User: How can a small binder grip a surface where greasy side chains lie among charged ones, covering the former without stranding the latter away from water? The target is coenzyme PQQ synthesis protein D (PqqD) from Paenibacillaceae, and the design is a 64-residue minibinder.

Target sequence: MSNINCNSVVSRTPGVVTRKEENRKFIVYNPATDEIHLLQPVAHAILKLCEYSCEVDKLASIASEEIPALGCEEGKMAVWKLLERLEQRKLVTISN

Starting binder: NARSIFAEAARYASGEDFEALLAALRSVSSSSQRIAIIERFLFGDDDDLSEEEVRERKERALRD

Expert: It has to match shape while giving buried polar groups partners. Every structure and outcome here is computed, with nothing measured in a lab. Each variant is made from, and compared with, the best design so far, called the template.

User: Binder Ser31, in helix 3, hydrogen-bonds to target Glu74. Is it correct that S31T is predicted to outperform the template?

Expert: No, they are on par, so Ser31 stays. Threonine only grazes Glu74, which suggests that the hydrogen bond contributes little.

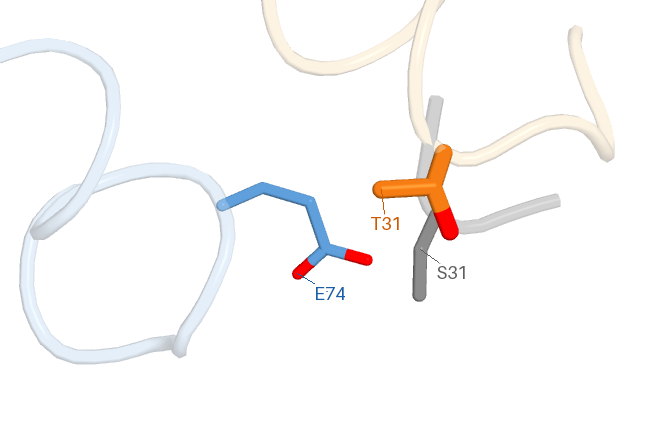
S31T beside target Glu74, with the old side chain gray, the new one orange and target residues blue. Throughout, dashed lines are the polar contacts of just the one model drawn; the text goes by what most predictions agree on, which may be fewer bonds.

User: Binder Leu42, in helix 3, rests against target Val42, Leu70, Ala78 and Val79. True or false: L42M raises predicted affinity.

Expert: True, and this becomes the template. Methionine instead meets target Ala43, Leu82, Arg85 and Leu86, and its backbone hydrogen-bonds to that of target Gln40. An unbranched, flexible side chain may let this segment settle more comfortably.

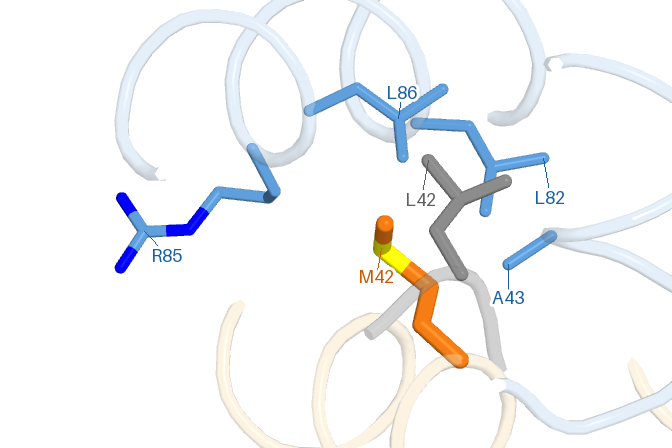
L42M with target Ala43, Leu82, Arg85 and Leu86, the old binder laid onto the new pose.

User: Binder Arg3, in helix 1, forms a salt bridge with target Glu65. Is R3Q modelled as tighter, looser or the same?

Expert: The same, so Arg3 stays. Glutamine touches target Ile62 and hydrogen-bonds to Glu65 and Glu66, plausibly compensating for the lost charge pair.

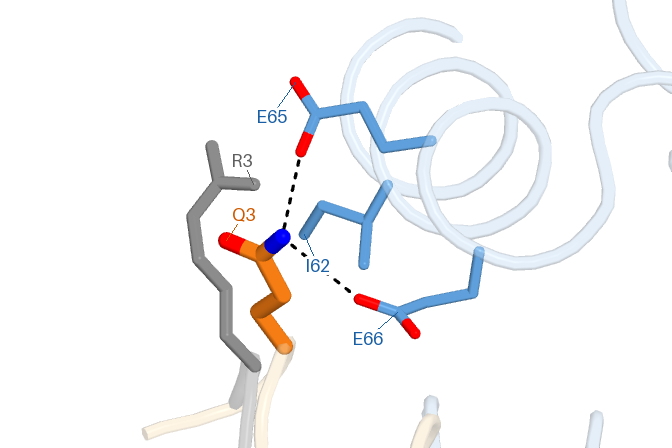
R3Q with target Ile62, Glu65 and Glu66.

User: Binder Ala13, in the loop after helix 1, touches target Pro41. Is A13D expected to beat the template?

Expert: No, it underperforms and is dropped. No reliable bound arrangement emerges, so I can only infer that a charged group is unwelcome against the proline's nonpolar ring.

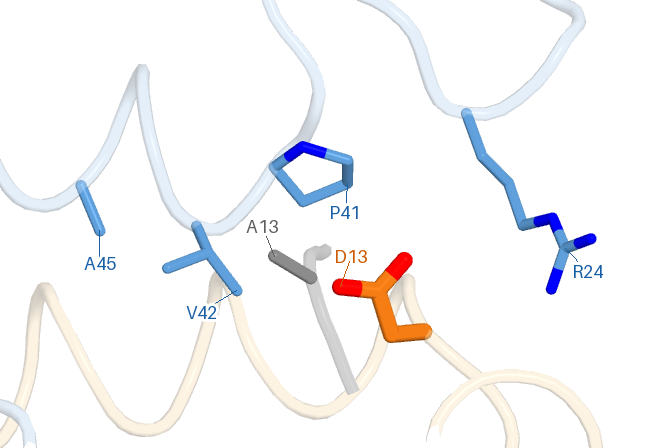
A13D with target Arg24, Pro41, Val42 and Ala45.

User: Binder Phe41, in helix 3, brushes target Gln40 and Val42, while binder loop residue Asp45 has no steady partner. True or false: F41M/D45S boosts predicted affinity.

Expert: False; it falls, and neither mutation is kept. Met41 grazes target Gln40 and Ile67. Despite some gains elsewhere, binder Glu39 loses its salt bridge to target Arg85, and binder Met42 its backbone bond to Gln40. Those losses may matter, but neither mutation can be singled out.

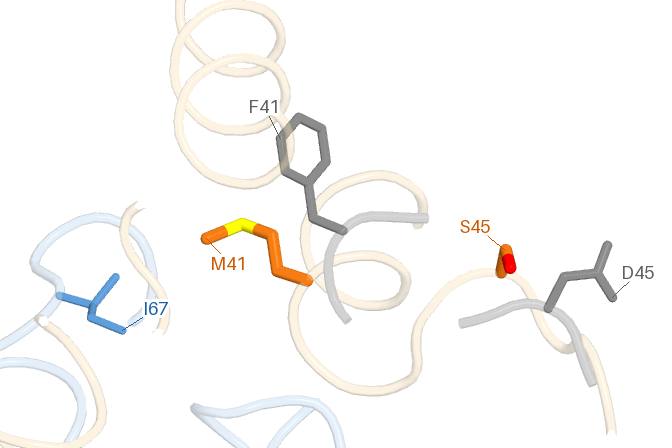
F41M/D45S with target Ile67, the old binder laid onto the new pose.

User: Binder Met42 lies against target Ala43, Leu82, Arg85 and Leu86. What is the verdict on M42S?

Expert: Predicted tighter, and it becomes the template. Serine gives up those contacts but keeps the backbone bond to target Gln40, while binder Glu19 reaches target Ala69. A close backbone fit may matter more here than burying a side chain.

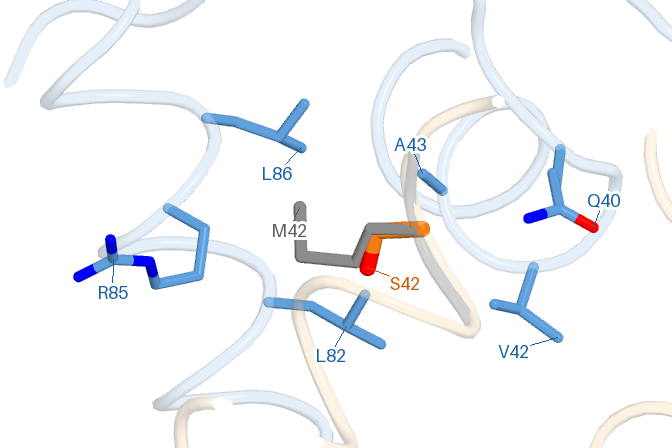
M42S with target Gln40, Val42, Ala43, Leu82, Arg85 and Leu86.

User: In the loop after helix 3, binder Phe43 contacts target Leu39, Arg85, Leu86 and Arg89, and its backbone bonds to Gln40. Binder Gly44 pairs with the backbone of target Leu38. Does F43L/G44I outperform the template?

Expert: No, it is predicted to be far worse and is dropped. It yields no dependable placement on the target, so contacts cannot show which mutation is responsible.

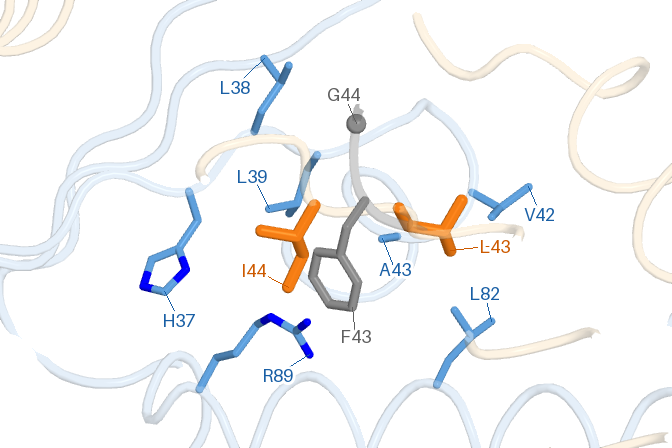
F43L/G44I laid onto the earlier design's pose, with target residues including Leu38, Leu39, Leu82 and Arg89.

User: Take binder Gly44 alone, with its backbone bond to target Leu38. True or false: G44I raises predicted affinity.

Expert: False; it stays level, and glycine remains. Isoleucine preserves the bond and adds contacts with target Lys25, Leu38 and Gln40. That tolerance points to F43L, or the combination, as the previous variant's problem.

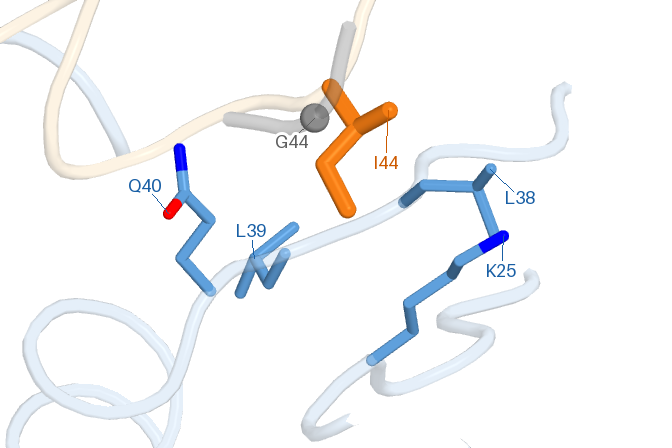
G44I with target Lys25, Leu38, Leu39 and Gln40.

User: In helix 2, binder Gly15 skims target Ile67, and binder Leu22 meets target Ala69 and Glu74. Is G15P/L22H tighter, looser or the same?

Expert: Looser in the prediction, so both are dropped. Pro15 has no lasting contact, and His22 meets target Cys72 and Glu74. Proline may constrain the backbone, or histidine may be too polar here; the pair leaves this unresolved.

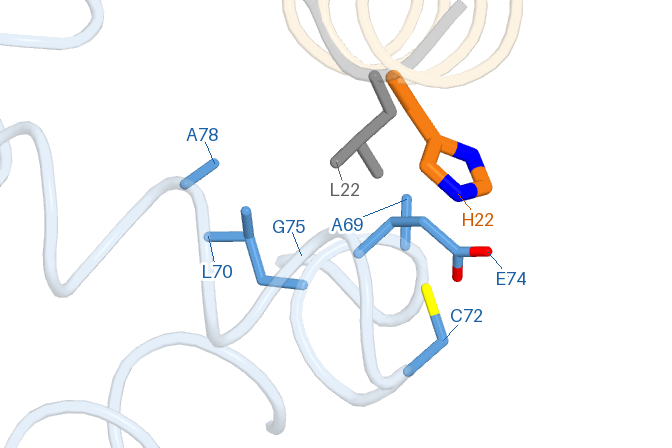
L22H with target residues including Ala69, Cys72 and Glu74.

User: Binder loop residue Asp46 leans on target Leu38. Is it correct that D46T improves predicted binding?

Expert: Correct, and it joins the template. Threonine only brushes Leu38, while binder Val54 gains contact with target Ile36. Removing a charge beside a nonpolar side chain may help, though the contacts offer no clear explanation.

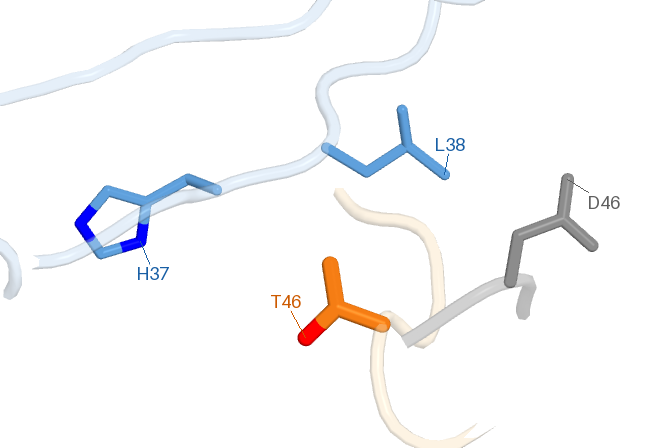
D46T with target His37 and Leu38, the old binder laid onto the new pose.

User: Binder Ser42 holds target Gln40 backbone to backbone. True or false: S42L increases predicted affinity.

Expert: False; it drops sharply, so serine stays. Leucine keeps that bond and touches target Val42 and Leu82, but the binder shifts, and its Phe18 loses target Ala45 and Leu70. The bond alone is evidently insufficient. Leucine's branched bulk may force a poorer seating that flexible methionine and small serine avoid.

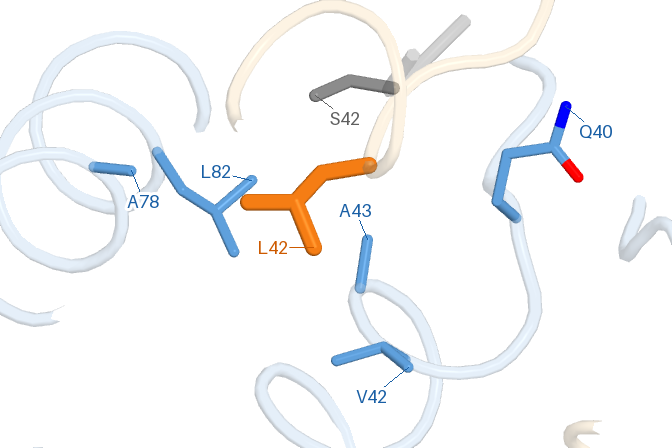
S42L with target Gln40, Val42, Ala43, Ala78 and Leu82.

User: Binder Phe43 sits among target Leu39, Arg85, Leu86 and Arg89. What is the verdict on F43L alone?

Expert: Predicted looser, so Phe43 stays. Leucine retains the backbone bond to target Gln40 but loses the side-chain packing. The broad aromatic ring probably spans those leucines and arginines better.

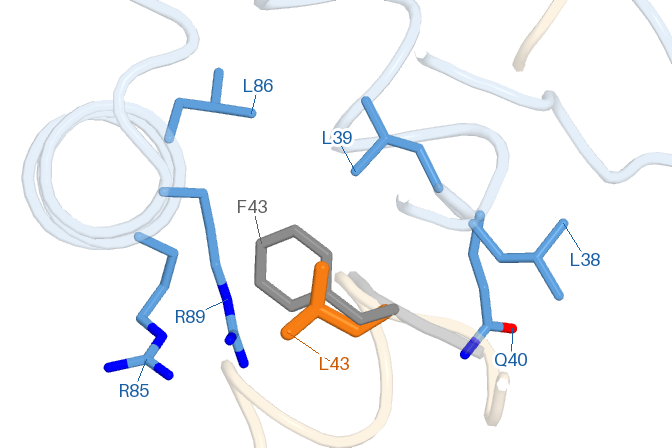
F43L with target residues including Leu39, Gln40, Arg85, Leu86 and Arg89.

User: Binder Gly44 still pairs with target Leu38. With binder Thr46 in place, does G44I outperform the template?

Expert: No, predicted performance is on par, and glycine stays. Isoleucine again meets target Lys25, Leu38 and Gln40. Two losses may offset this: binder Phe43's backbone bond to Gln40, and binder Arg57's salt bridge to target Glu21.

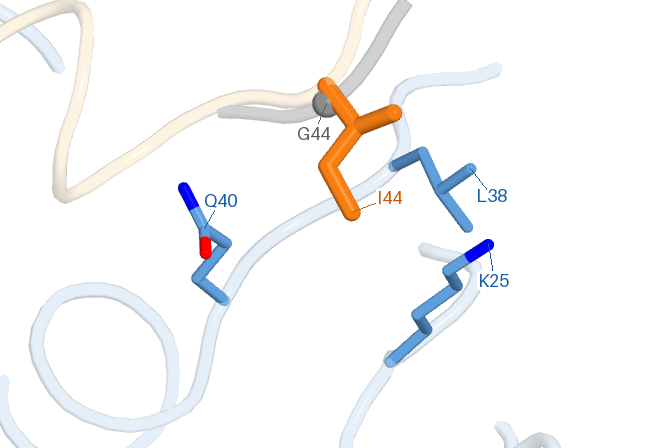
G44I with target Lys25, Leu38 and Gln40.

User: Binder Ile35, in helix 3, just reaches target Arg85. True or false: I35V lifts predicted affinity.

Expert: False; it holds level, and Ile35 remains. Valine makes the same glancing contact, so the extra carbon seems to contribute little.

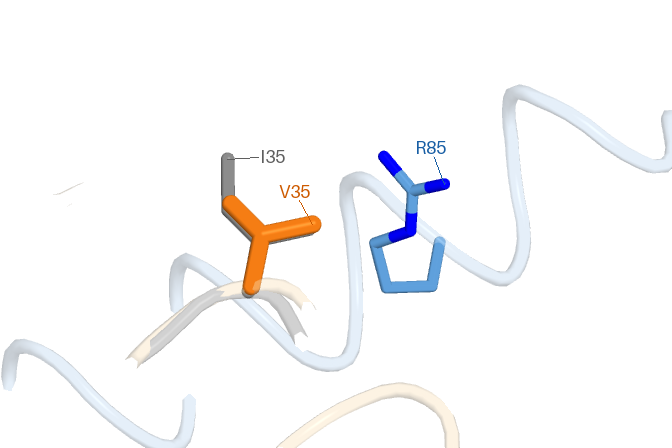
I35V beside target Arg85.

User: Binder Lys58, in helix 4, lies along target Tyr29 and Ile36 and forms a salt bridge with Asp34. Is K58R tighter, looser or the same?

Expert: Modelled as looser, so lysine stays. Arginine keeps the same partners, and the contacts do not explain the decline.

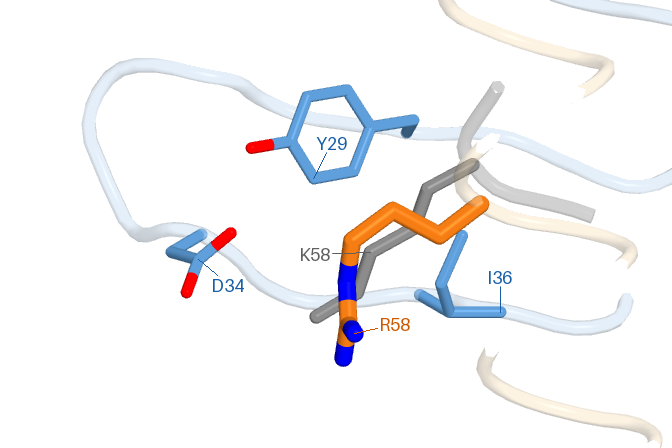
K58R with target Tyr29, Asp34 and Ile36.

User: Binder Leu62, also in helix 4, touches target Tyr29. Is L62F predicted to do better than the template?

Expert: No, it does worse and is dropped. Phenylalanine still meets Tyr29, and nearby hydrogen bonds appear, but binder Val54 loses target Ile36. The larger ring may alter how the helix lies.

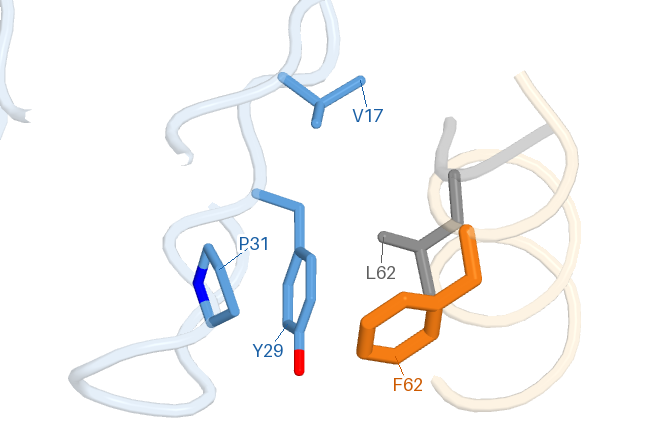
L62F with target Val17, Tyr29 and Pro31.

User: Binder Phe6, in helix 1, nestles among target Ala45, Ile46, Leu49, Ala63, Glu66 and Ile67. Binder Phe43 still contacts target Leu39, Gln40, Arg85, Leu86 and Arg89. True or false: F6L/F43I raises predicted affinity.

Expert: False; it falls, and both rings stay. Leu6 reaches target Leu49, Ile62, Ala63 and Glu66, while Ile43 keeps only Arg89. Reduced packing is the likely cost, consistent with F43L, but the effect of F6L is not isolated.

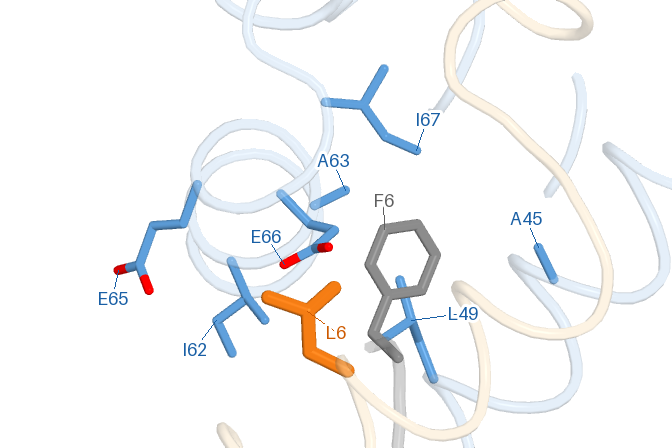
F6L with target residues including Leu49, Ile62, Ala63 and Glu66.

User: Binder Phe18, in helix 2, contacts target Val42, Ala45, Ile46, Ile67 and Leu70. Binder Arg60, in helix 4, lies against target Arg19. What is the verdict on F18M/R60Q?

Expert: Predicted tighter, and both enter the template. Met18 meets target Ile67, Ala69 and Leu70, while Gln60 touches Arg19 without putting two positive charges together. Relieved repulsion, repacking or both could account for the gain.

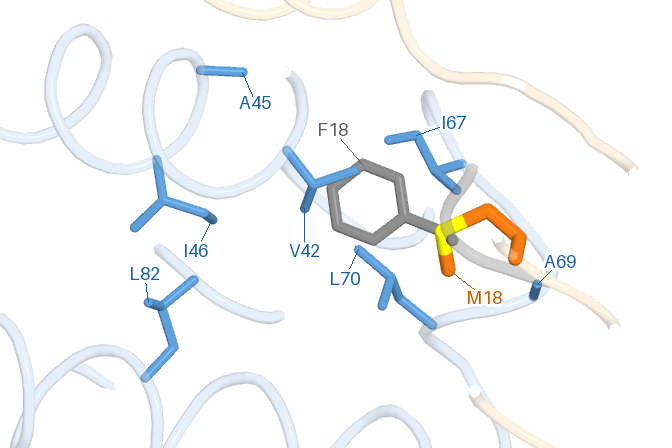
F18M with target residues including Val42, Ile67, Ala69 and Leu70.

User: Binder Gly44 retains its backbone bond to target Leu38 in this template. Does G44I come out ahead here?

Expert: No, the prediction is again on par, so glycine stays. Isoleucine keeps the bond and touches target Lys25, Leu38 and Gln40, suggesting that this position works mainly through its backbone.

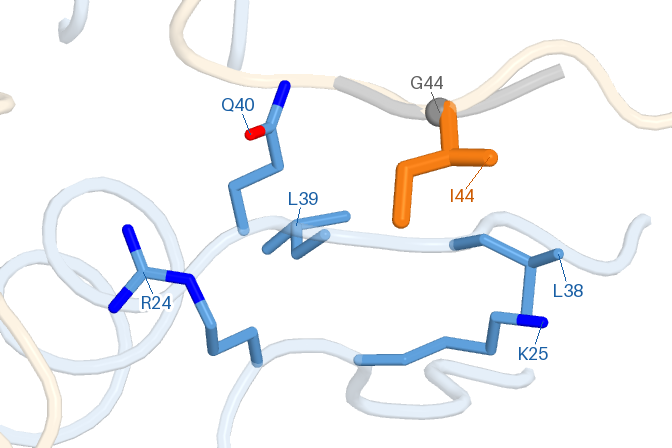
G44I with target Arg24, Lys25, Leu38, Leu39 and Gln40.

User: Which design is best overall?

Expert: The one carrying F18M/L42S/D46T/R60Q. It is predicted to bind far better than the starting design, with a confidently modelled interface.

Its sequence: NARSIFAEAARYASGEDMEALLAALRSVSSSSQRIAIIERFSFGDTDDLSEEEVRERKEQALRD

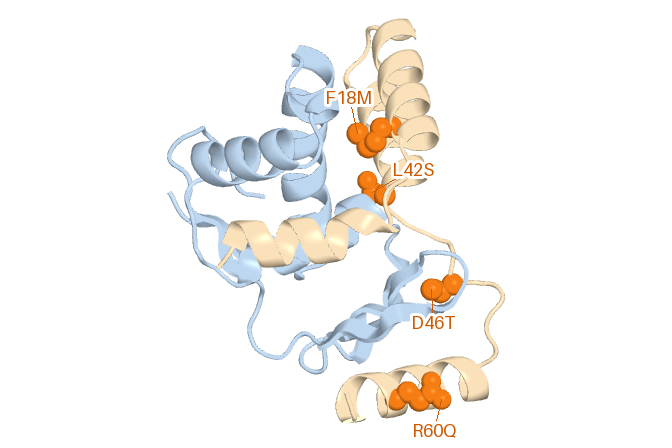
The whole final complex, with the target pale blue, the binder pale orange and side chains that differ from the start as orange spheres.

User: What does this target want from a binder?

Expert: The predictions favor close backbone pairing of binder residues 40 to 44 with target Leu38 and Gln40. Within that stretch, they prefer small serine at 42 and aromatic phenylalanine at 43, while 44 accepts glycine or isoleucine. Just beyond it, neutral Thr46 fares better than aspartate.

Binder Phe6, Met18 and Leu22 supply nonpolar packing around the target's helices, and binder Glu39 pairs with target Arg85 and Arg89, though none is tested alone. Against the target's strands, the predictions favor binder Lys58 and Leu62. Neutral Gln60 beside target Arg19 is favored too, but is only seen together with Met18.

In the binder, the predictions argue against leucine at 42, losing the ring at 43, aspartate at 13, arginine at 58 and phenylalanine at 62. Extra contacts alone do not ensure tighter predicted binding; side chains apparently also have to let the backbone sit well.